The target is a DUF4911 domain-containing protein from Humidesulfovibrio, possibly a single domain of the full protein. The site lies mainly on its strands, where hydrophobic side chains sit beside several arginines. The binder is a nanobody, numbered sequentially along its chain.

Target sequence: MRSVRMYVRLPRAQVALFRFLLEACEGLALFTSLGSDADGREVLCLRCAPGAEAELRAFLSRARGECGAEMLGCGERCAAPARR

Starting nanobody: QVQLQESGGGLVQAGGSLRLSCAGSGRFSDDFIVAWFRQAPGKEREFVSSIIFVIGVQVYRDSVKGRFTIARDNAANAVYLQMNSLKPEDTAVYYCAAEDDDGNYKYWGQGTQVTVSS

Structure prediction before any mutation:
Amino acid sequence: MRSVRMYVRLPRAQVALFRFLLEACEGLALFTSLGSDADGREVLCLRCAPGAEAELRAFLSRARGECGAEMLGCGERCAAPARR
Amino acid sequence: QVQLQESGGGLVQAGGSLRLSCAGSGRFSDDFIVAWFRQAPGKEREFVSSIIFVIGVQVYRDSVKGRFTIARDNAANAVYLQMNSLKPEDTAVYYCAAEDDDGNYKYWGQGTQVTVSS
Repeated sequence: MRSVRMYVRLPRAQVALFRFLLEACEGLALFTSLGSDADGREVLCLRCAPGAEAELRAFLSRARGECGAEMLGCGERCAAPARR
Repeated sequence: QVQLQESGGGLVQAGGSLRLSCAGSGRFSDDFIVAWFRQAPGKEREFVSSIIFVIGVQVYRDSVKGRFTIARDNAANAVYLQMNSLKPEDTAVYYCAAEDDDGNYKYWGQGTQVTVSS
């Protein structure tokens, strides 16, 4: 089974809050920090099961308001295009 | 499967520039993350920079930001690391690596030596 990959960027200081909120969604997704971009914002790769993609996108919409998480895009297996 | 080959290393004076190339023997998947790591003698291997192919985003170690630039050349099936304003502490063997689906870098080149003299 291949996972869906989504990429997000957020202020480094908000990564701990983002992790806490994601963990409250038991088993929705895992993430790995990839480091920071040229502007110093943290870049994360999230992985979820294909059946969880819609739920993960809903979580990311909420995290945008709560943590400043910005959706950058997703891998080839995503069903929906990344938002601006 | 892909095999990676680094080139472009050499000896350069501090303040100089080098361009490293990482060529793939097979086509890179658009799900790949391709990264450069480096290792100096007696030190642990460390991350330098990566490019996330599907979204075109570049990531950098803090100490190289503004000096190094990573870029993909899809036509050449290659990734480049342009290194400007080189410092003696940049001296290391530089490795190209690729990660595809499971979060681990599975594909590694053999390394290219970069030596920066003062």

All structures and binding changes here were computed from modelled interfaces, and none was measured. Each variant was compared with its parent, the best design up to that point.

## G103→I

G103→I in CDR3 was predicted to be plainly favorable for binding. Glycine had only grazed target R47, whereas isoleucine packed against T32, L34, C45 and R47. Covering this strand surface probably outweighed the loss of binder E99's salt bridge to R47 and binder V54's packing. This variant became the parent.

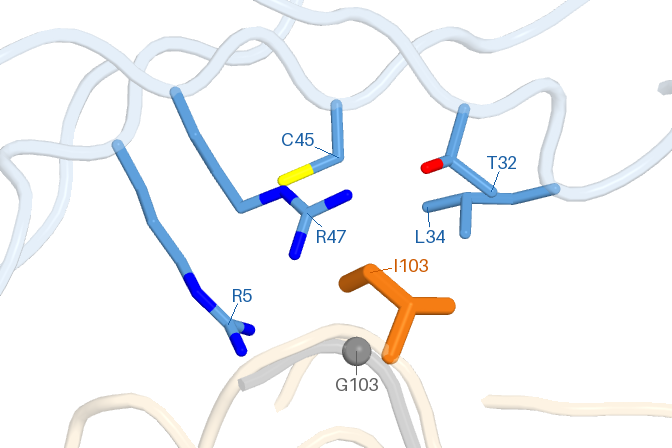
G103→I near target T32, L34, C45 and R47, with the old side chain gray, the new one orange and target residues blue. Each close-up shows one of several predicted models, with close polar atoms joined by dashes; some don't hold up in repeat predictions, and the text doesn't count them.

## D101→Q

With D101→Q in CDR3, the nanobody was modelled to bind about as tightly as the parent. Both side chains only brushed target R2 and R5, so the charge apparently contributed little in this parent. D101 stayed.

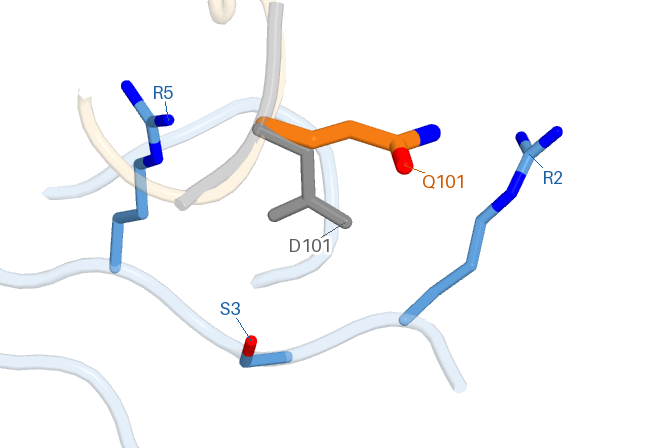
D101→Q near target R2, S3 and R5.

## I52→G and V57→N

Together, I52→G and V57→N in CDR2 were expected to weaken the complex greatly. I52 had packed on target Y7 and L34, and V57 on V43 and L72. The variant had no reliable pose. Stripping out hydrophobic surface is a plausible cause, though neither edit could be blamed individually, and both were dropped.

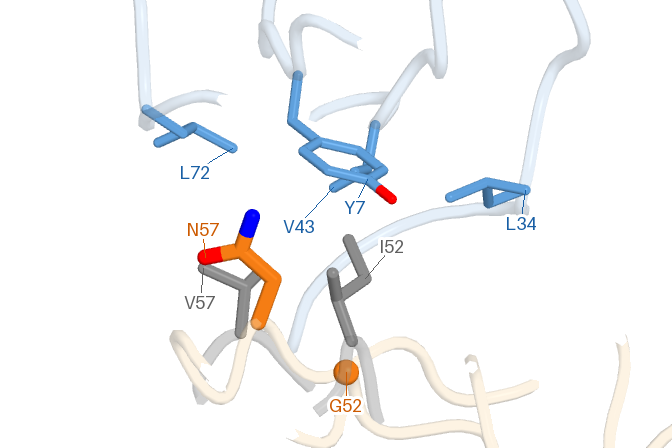
I52→G and V57→N laid onto the parent's pose, near target Y7, L34, V43 and L72.

## D102→Y

The predicted affinity with D102→Y in CDR3 trailed the parent's. Aspartate had formed a salt bridge with target R47, which the neutral ring hardly reached, and neighboring binder I103 lost its packing on target C45. D102 was retained.

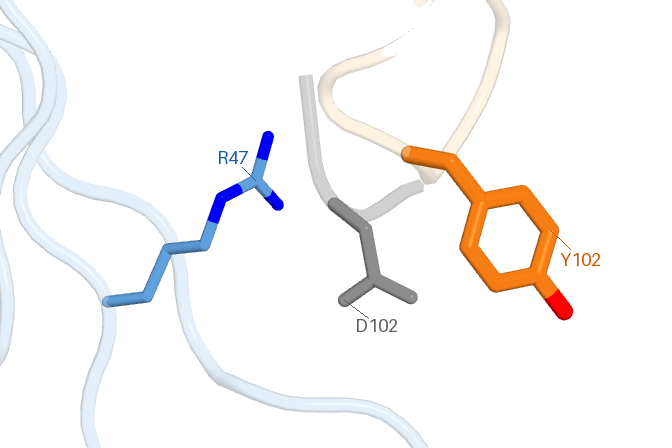
D102→Y beside target R47.

## D31→E

D31→E in CDR1 was computed to be roughly neutral for binding. Glutamate kept a hydrogen bond to the backbone of target E76 and packed on G75 and E76, but gave up the salt bridge to R77 and a backbone hydrogen bond to R5. These changes may have cancelled, and the parent stood.

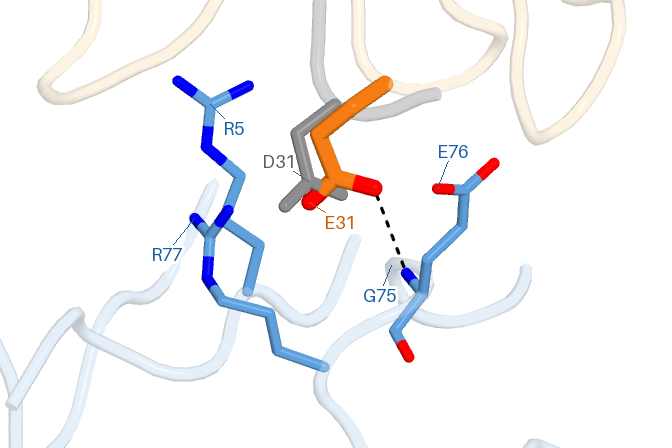
D31→E near target R5, G75, E76 and R77.

## I55→V

I55→V in CDR2 gave a binder predicted to be tighter than the parent. Valine still packed on target Y7 and L72 and also met G73, while binder V54 regained contact with Y7. The shorter side chain may have let the loop settle closer. The edit was carried forward.

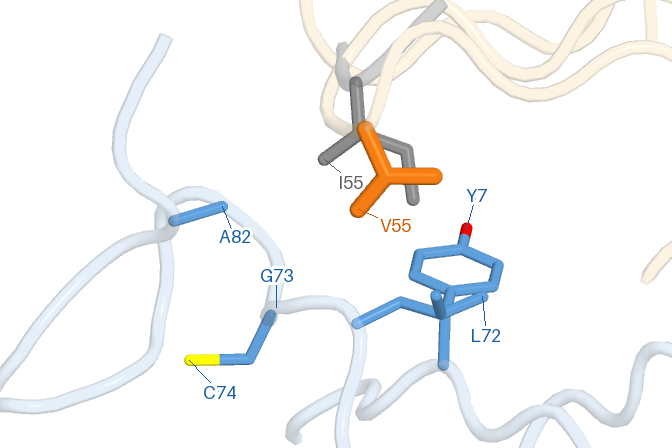
I55→V near target Y7, L72, G73 and C74.

## D30→N and V59→I

D30→N in CDR1 and V59→I in CDR2 were jointly expected to strengthen the complex. Asparagine removed a negative charge close to target E76. Isoleucine kept valine's packing on target G35, S36 and V43 and extended it to L34. Less repulsion or fuller packing could account for the gain, and both edits entered the parent.

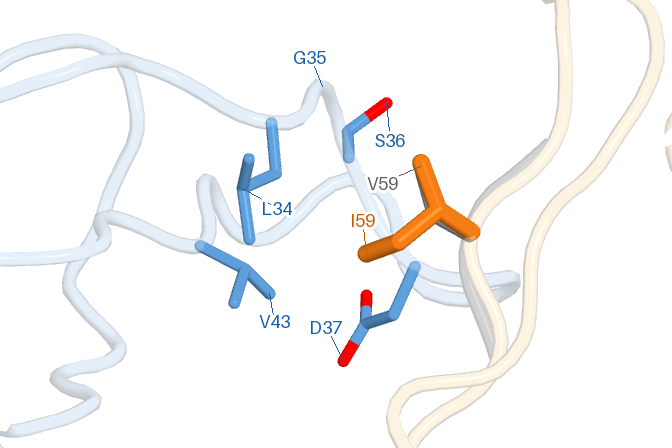
V59→I near target L34, G35, S36 and V43.

## I59→E

With I59→E, computed affinity fell far below the parent's. Isoleucine had covered target L34, G35, S36 and V43, and no dependable pose emerged with glutamate. Burying a carboxylate against this largely nonpolar patch would probably be costly. I59 stayed.

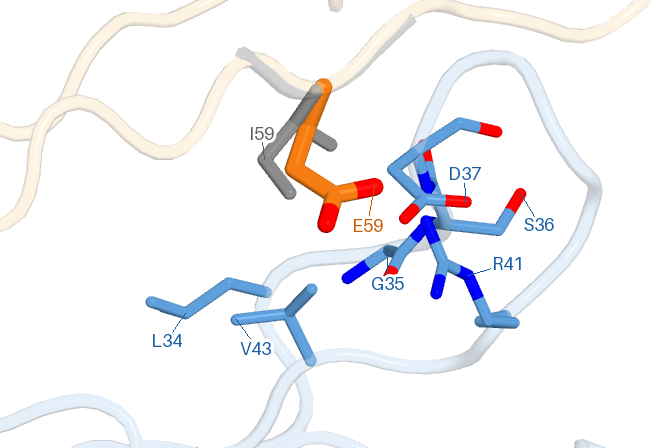
I59→E laid onto the parent's pose, near target L34, G35, S36 and V43.

## I59→M and D101→N

I59→M with D101→N was predicted to be strongly unfavorable. Methionine touched the same target residues as isoleucine. Asparagine kept a backbone hydrogen bond to target R5 but lost the salt bridge that D101 made with R77 in this parent, and binder I103 came away from T32 and C45. The lost charge or methionine's flexibility could have been responsible. Neither edit was kept.

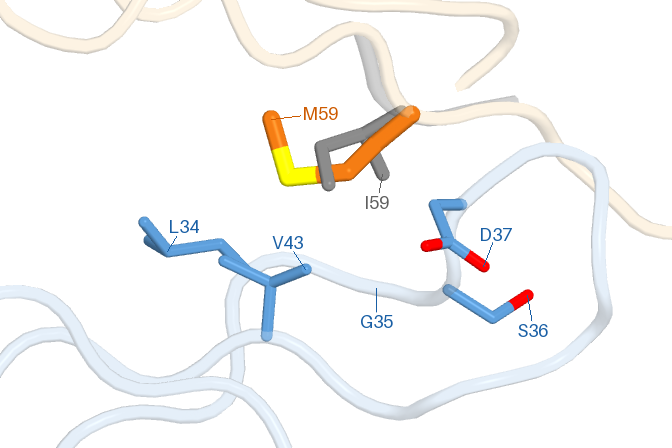
I59→M near target L34, G35, S36 and V43.

## I52→F

I52→F made the nanobody a much looser binder in the model. Phenylalanine still packed on target Y7 and L34, but binder I33 lost contact with L34 and binder E99 lost its salt bridge to R5. The ring may have been too bulky for its neighbors to stay seated, and I52 remained.

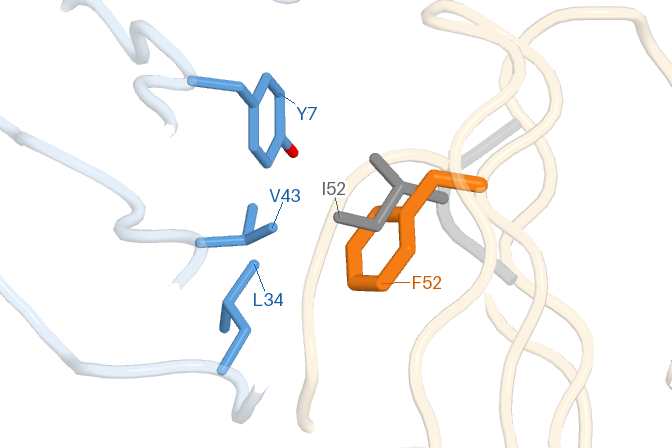
I52→F near target Y7, L34 and V43.

## E99→Y

E99→Y in CDR3 was expected to weaken the complex. Glutamate had paired with target R5, whereas tyrosine found no stable contact. Binder D31 and D101 picked up salt bridges to R5 and R47, but these apparently did not make up for that loss and for reduced packing by binder I33 and I103. The edit was discarded.

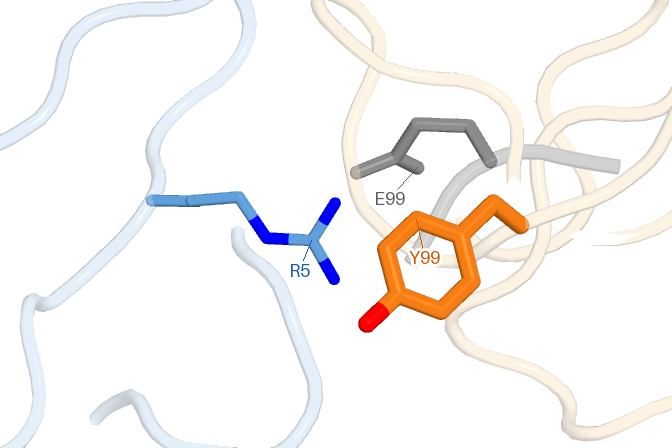
E99→Y beside target R5.

## V55→N

The affinity modelled for V55→N was far below the parent's. Asparagine hydrogen-bonded to the backbone of target L72 and still packed there, but lost valine's contacts with Y7 and G73. Nonpolar contact seemed to be worth more here than a hydrogen bond, and V55 stayed.

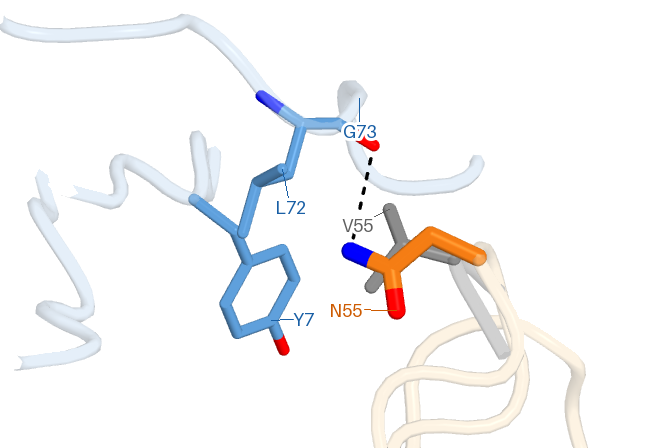
V55→N near target Y7, L72 and G73.

## D31→G and D101→Q

D31→G combined with D101→Q was computed to be highly unfavorable. Glycine lost D31's packing and hydrogen bond with target E76, and glutamine lost the salt bridge to R77. D101→Q alone had been neutral, which casts suspicion on the glycine, but that earlier parent had no such bridge to lose. Both edits were dropped.

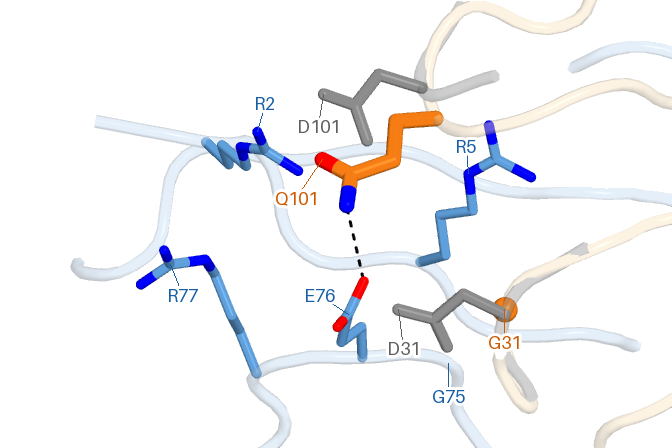
D31→G and D101→Q near target R2, R5, E76 and R77.

## I33→L

I33→L in CDR1 yielded a binder predicted to be looser than the parent. Both isomers packed on target L34, and binder D101 even gained a salt bridge to R2, so the contacts did not explain the result. I33 was retained.

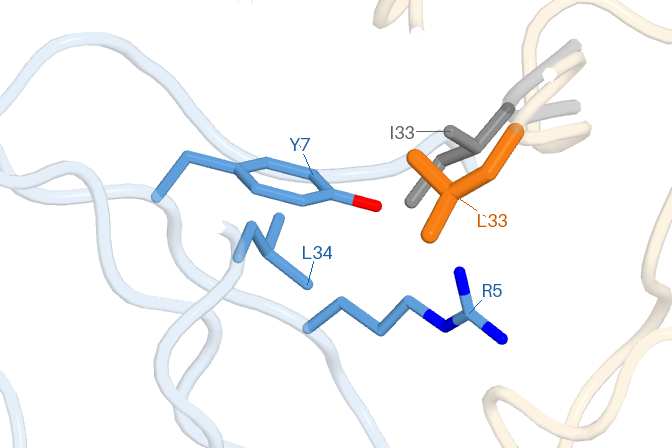
I33→L near target R5, Y7 and L34.

## D31→E in a later parent

D31→E, now alongside N30, V55 and I59, was expected to strengthen the complex. In this parent, aspartate had contacted only target E76. The longer glutamate kept the hydrogen bond there and formed salt bridges with R5 and R77, while binder N30 gained a backbone hydrogen bond to E76 and binder D100 paired with R2. The earlier neutral result suggests that the benefit depended on the intervening edits, perhaps the removal of the adjacent D30 charge. This variant became the parent.

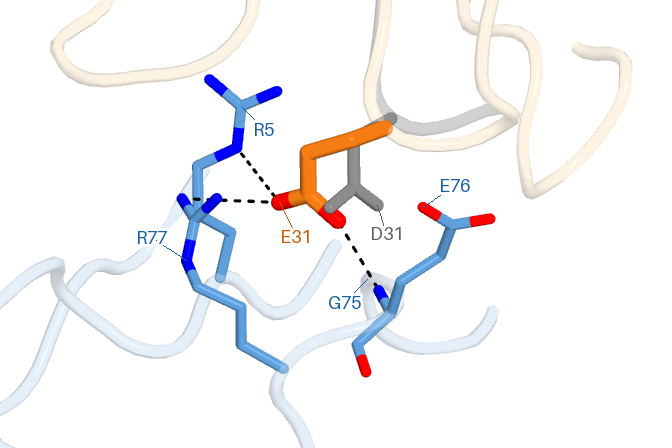
D31→E near target R5, G75, E76 and R77.

## D102→E

Predicted affinity with D102→E trailed the parent's. D102 had made a backbone hydrogen bond to target R47, while glutamate only skimmed R5 and R47, and binder E31 lost its hold on R5. With tyrosine also disfavored, this position seemed to need aspartate's short side chain as well as perhaps its charge. D102 stayed.

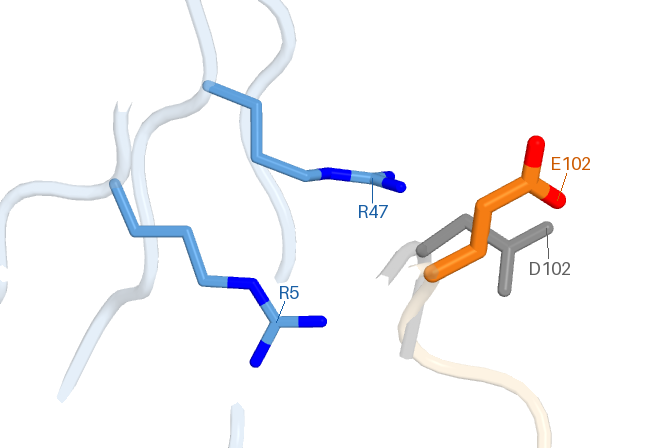
D102→E near target R5 and R47.

## V55→L and D100→P

V55→L with D100→P in CDR3 was modelled as very unfavorable. Leucine kept valine's contacts, but binder V54 lost its packing on target Y7 and C74. Proline, lacking both a charge and a backbone NH, gave up D100's salt bridge to target R2 and hydrogen bonds to R2 and R77, bonding to R5 instead. Either edit could have caused the drop, and neither was adopted.

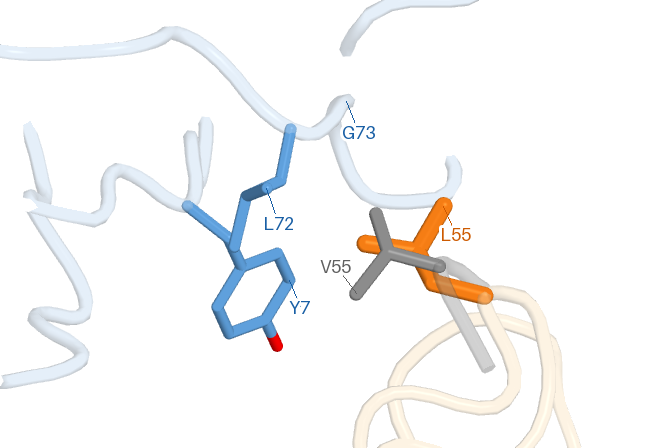
V55→L near target Y7, L72 and G73.

## The resulting design

The best design carried D30→N, D31→E, I55→V, V59→I and G103→I. It was predicted to bind far better than the starting nanobody, with a confidently modelled interface.

Final sequence: QVQLQESGGGLVQAGGSLRLSCAGSGRFSNEFIVAWFRQAPGKEREFVSSIIFVVGVQIYRDSVKGRFTIARDNAANAVYLQMNSLKPEDTAVYYCAAEDDDINYKYWGQGTQVTVSS

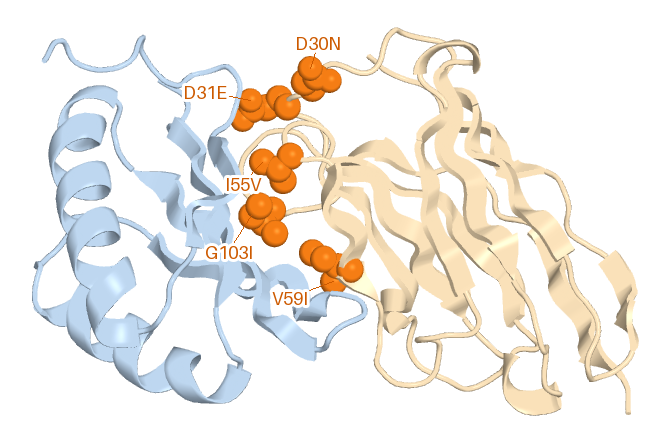
The whole final complex, with the target pale blue, the binder pale orange and side chains that differ from the start as orange spheres.

## What the target wants

The predictions favored compact, branched hydrophobic side chains over the target's strands: binder I52, V54, V55, V57 and I59 across Y7, L34, V43 and L72, and I103 on T32, L34, C45 and R47. In the framework, Y60 paired backbones with target S36 and D62 bridged to R12, though neither was varied.

Around that core, the predictions favored acids placed to meet the target's arginines: binder E31 with R5 and R77, E99 with R5, D100 and D101 with R2, and D102 beside R47. Neutral N30 near target E76 was also favored, although it was tested only together with I59.

They argued against aromatics at binder positions 52, 99 and 102, asparagine at 55 and glutamate at 59. Even the conservative I33→L and D102→E lowered predicted binding, so shape and reach appeared to matter alongside chemical class.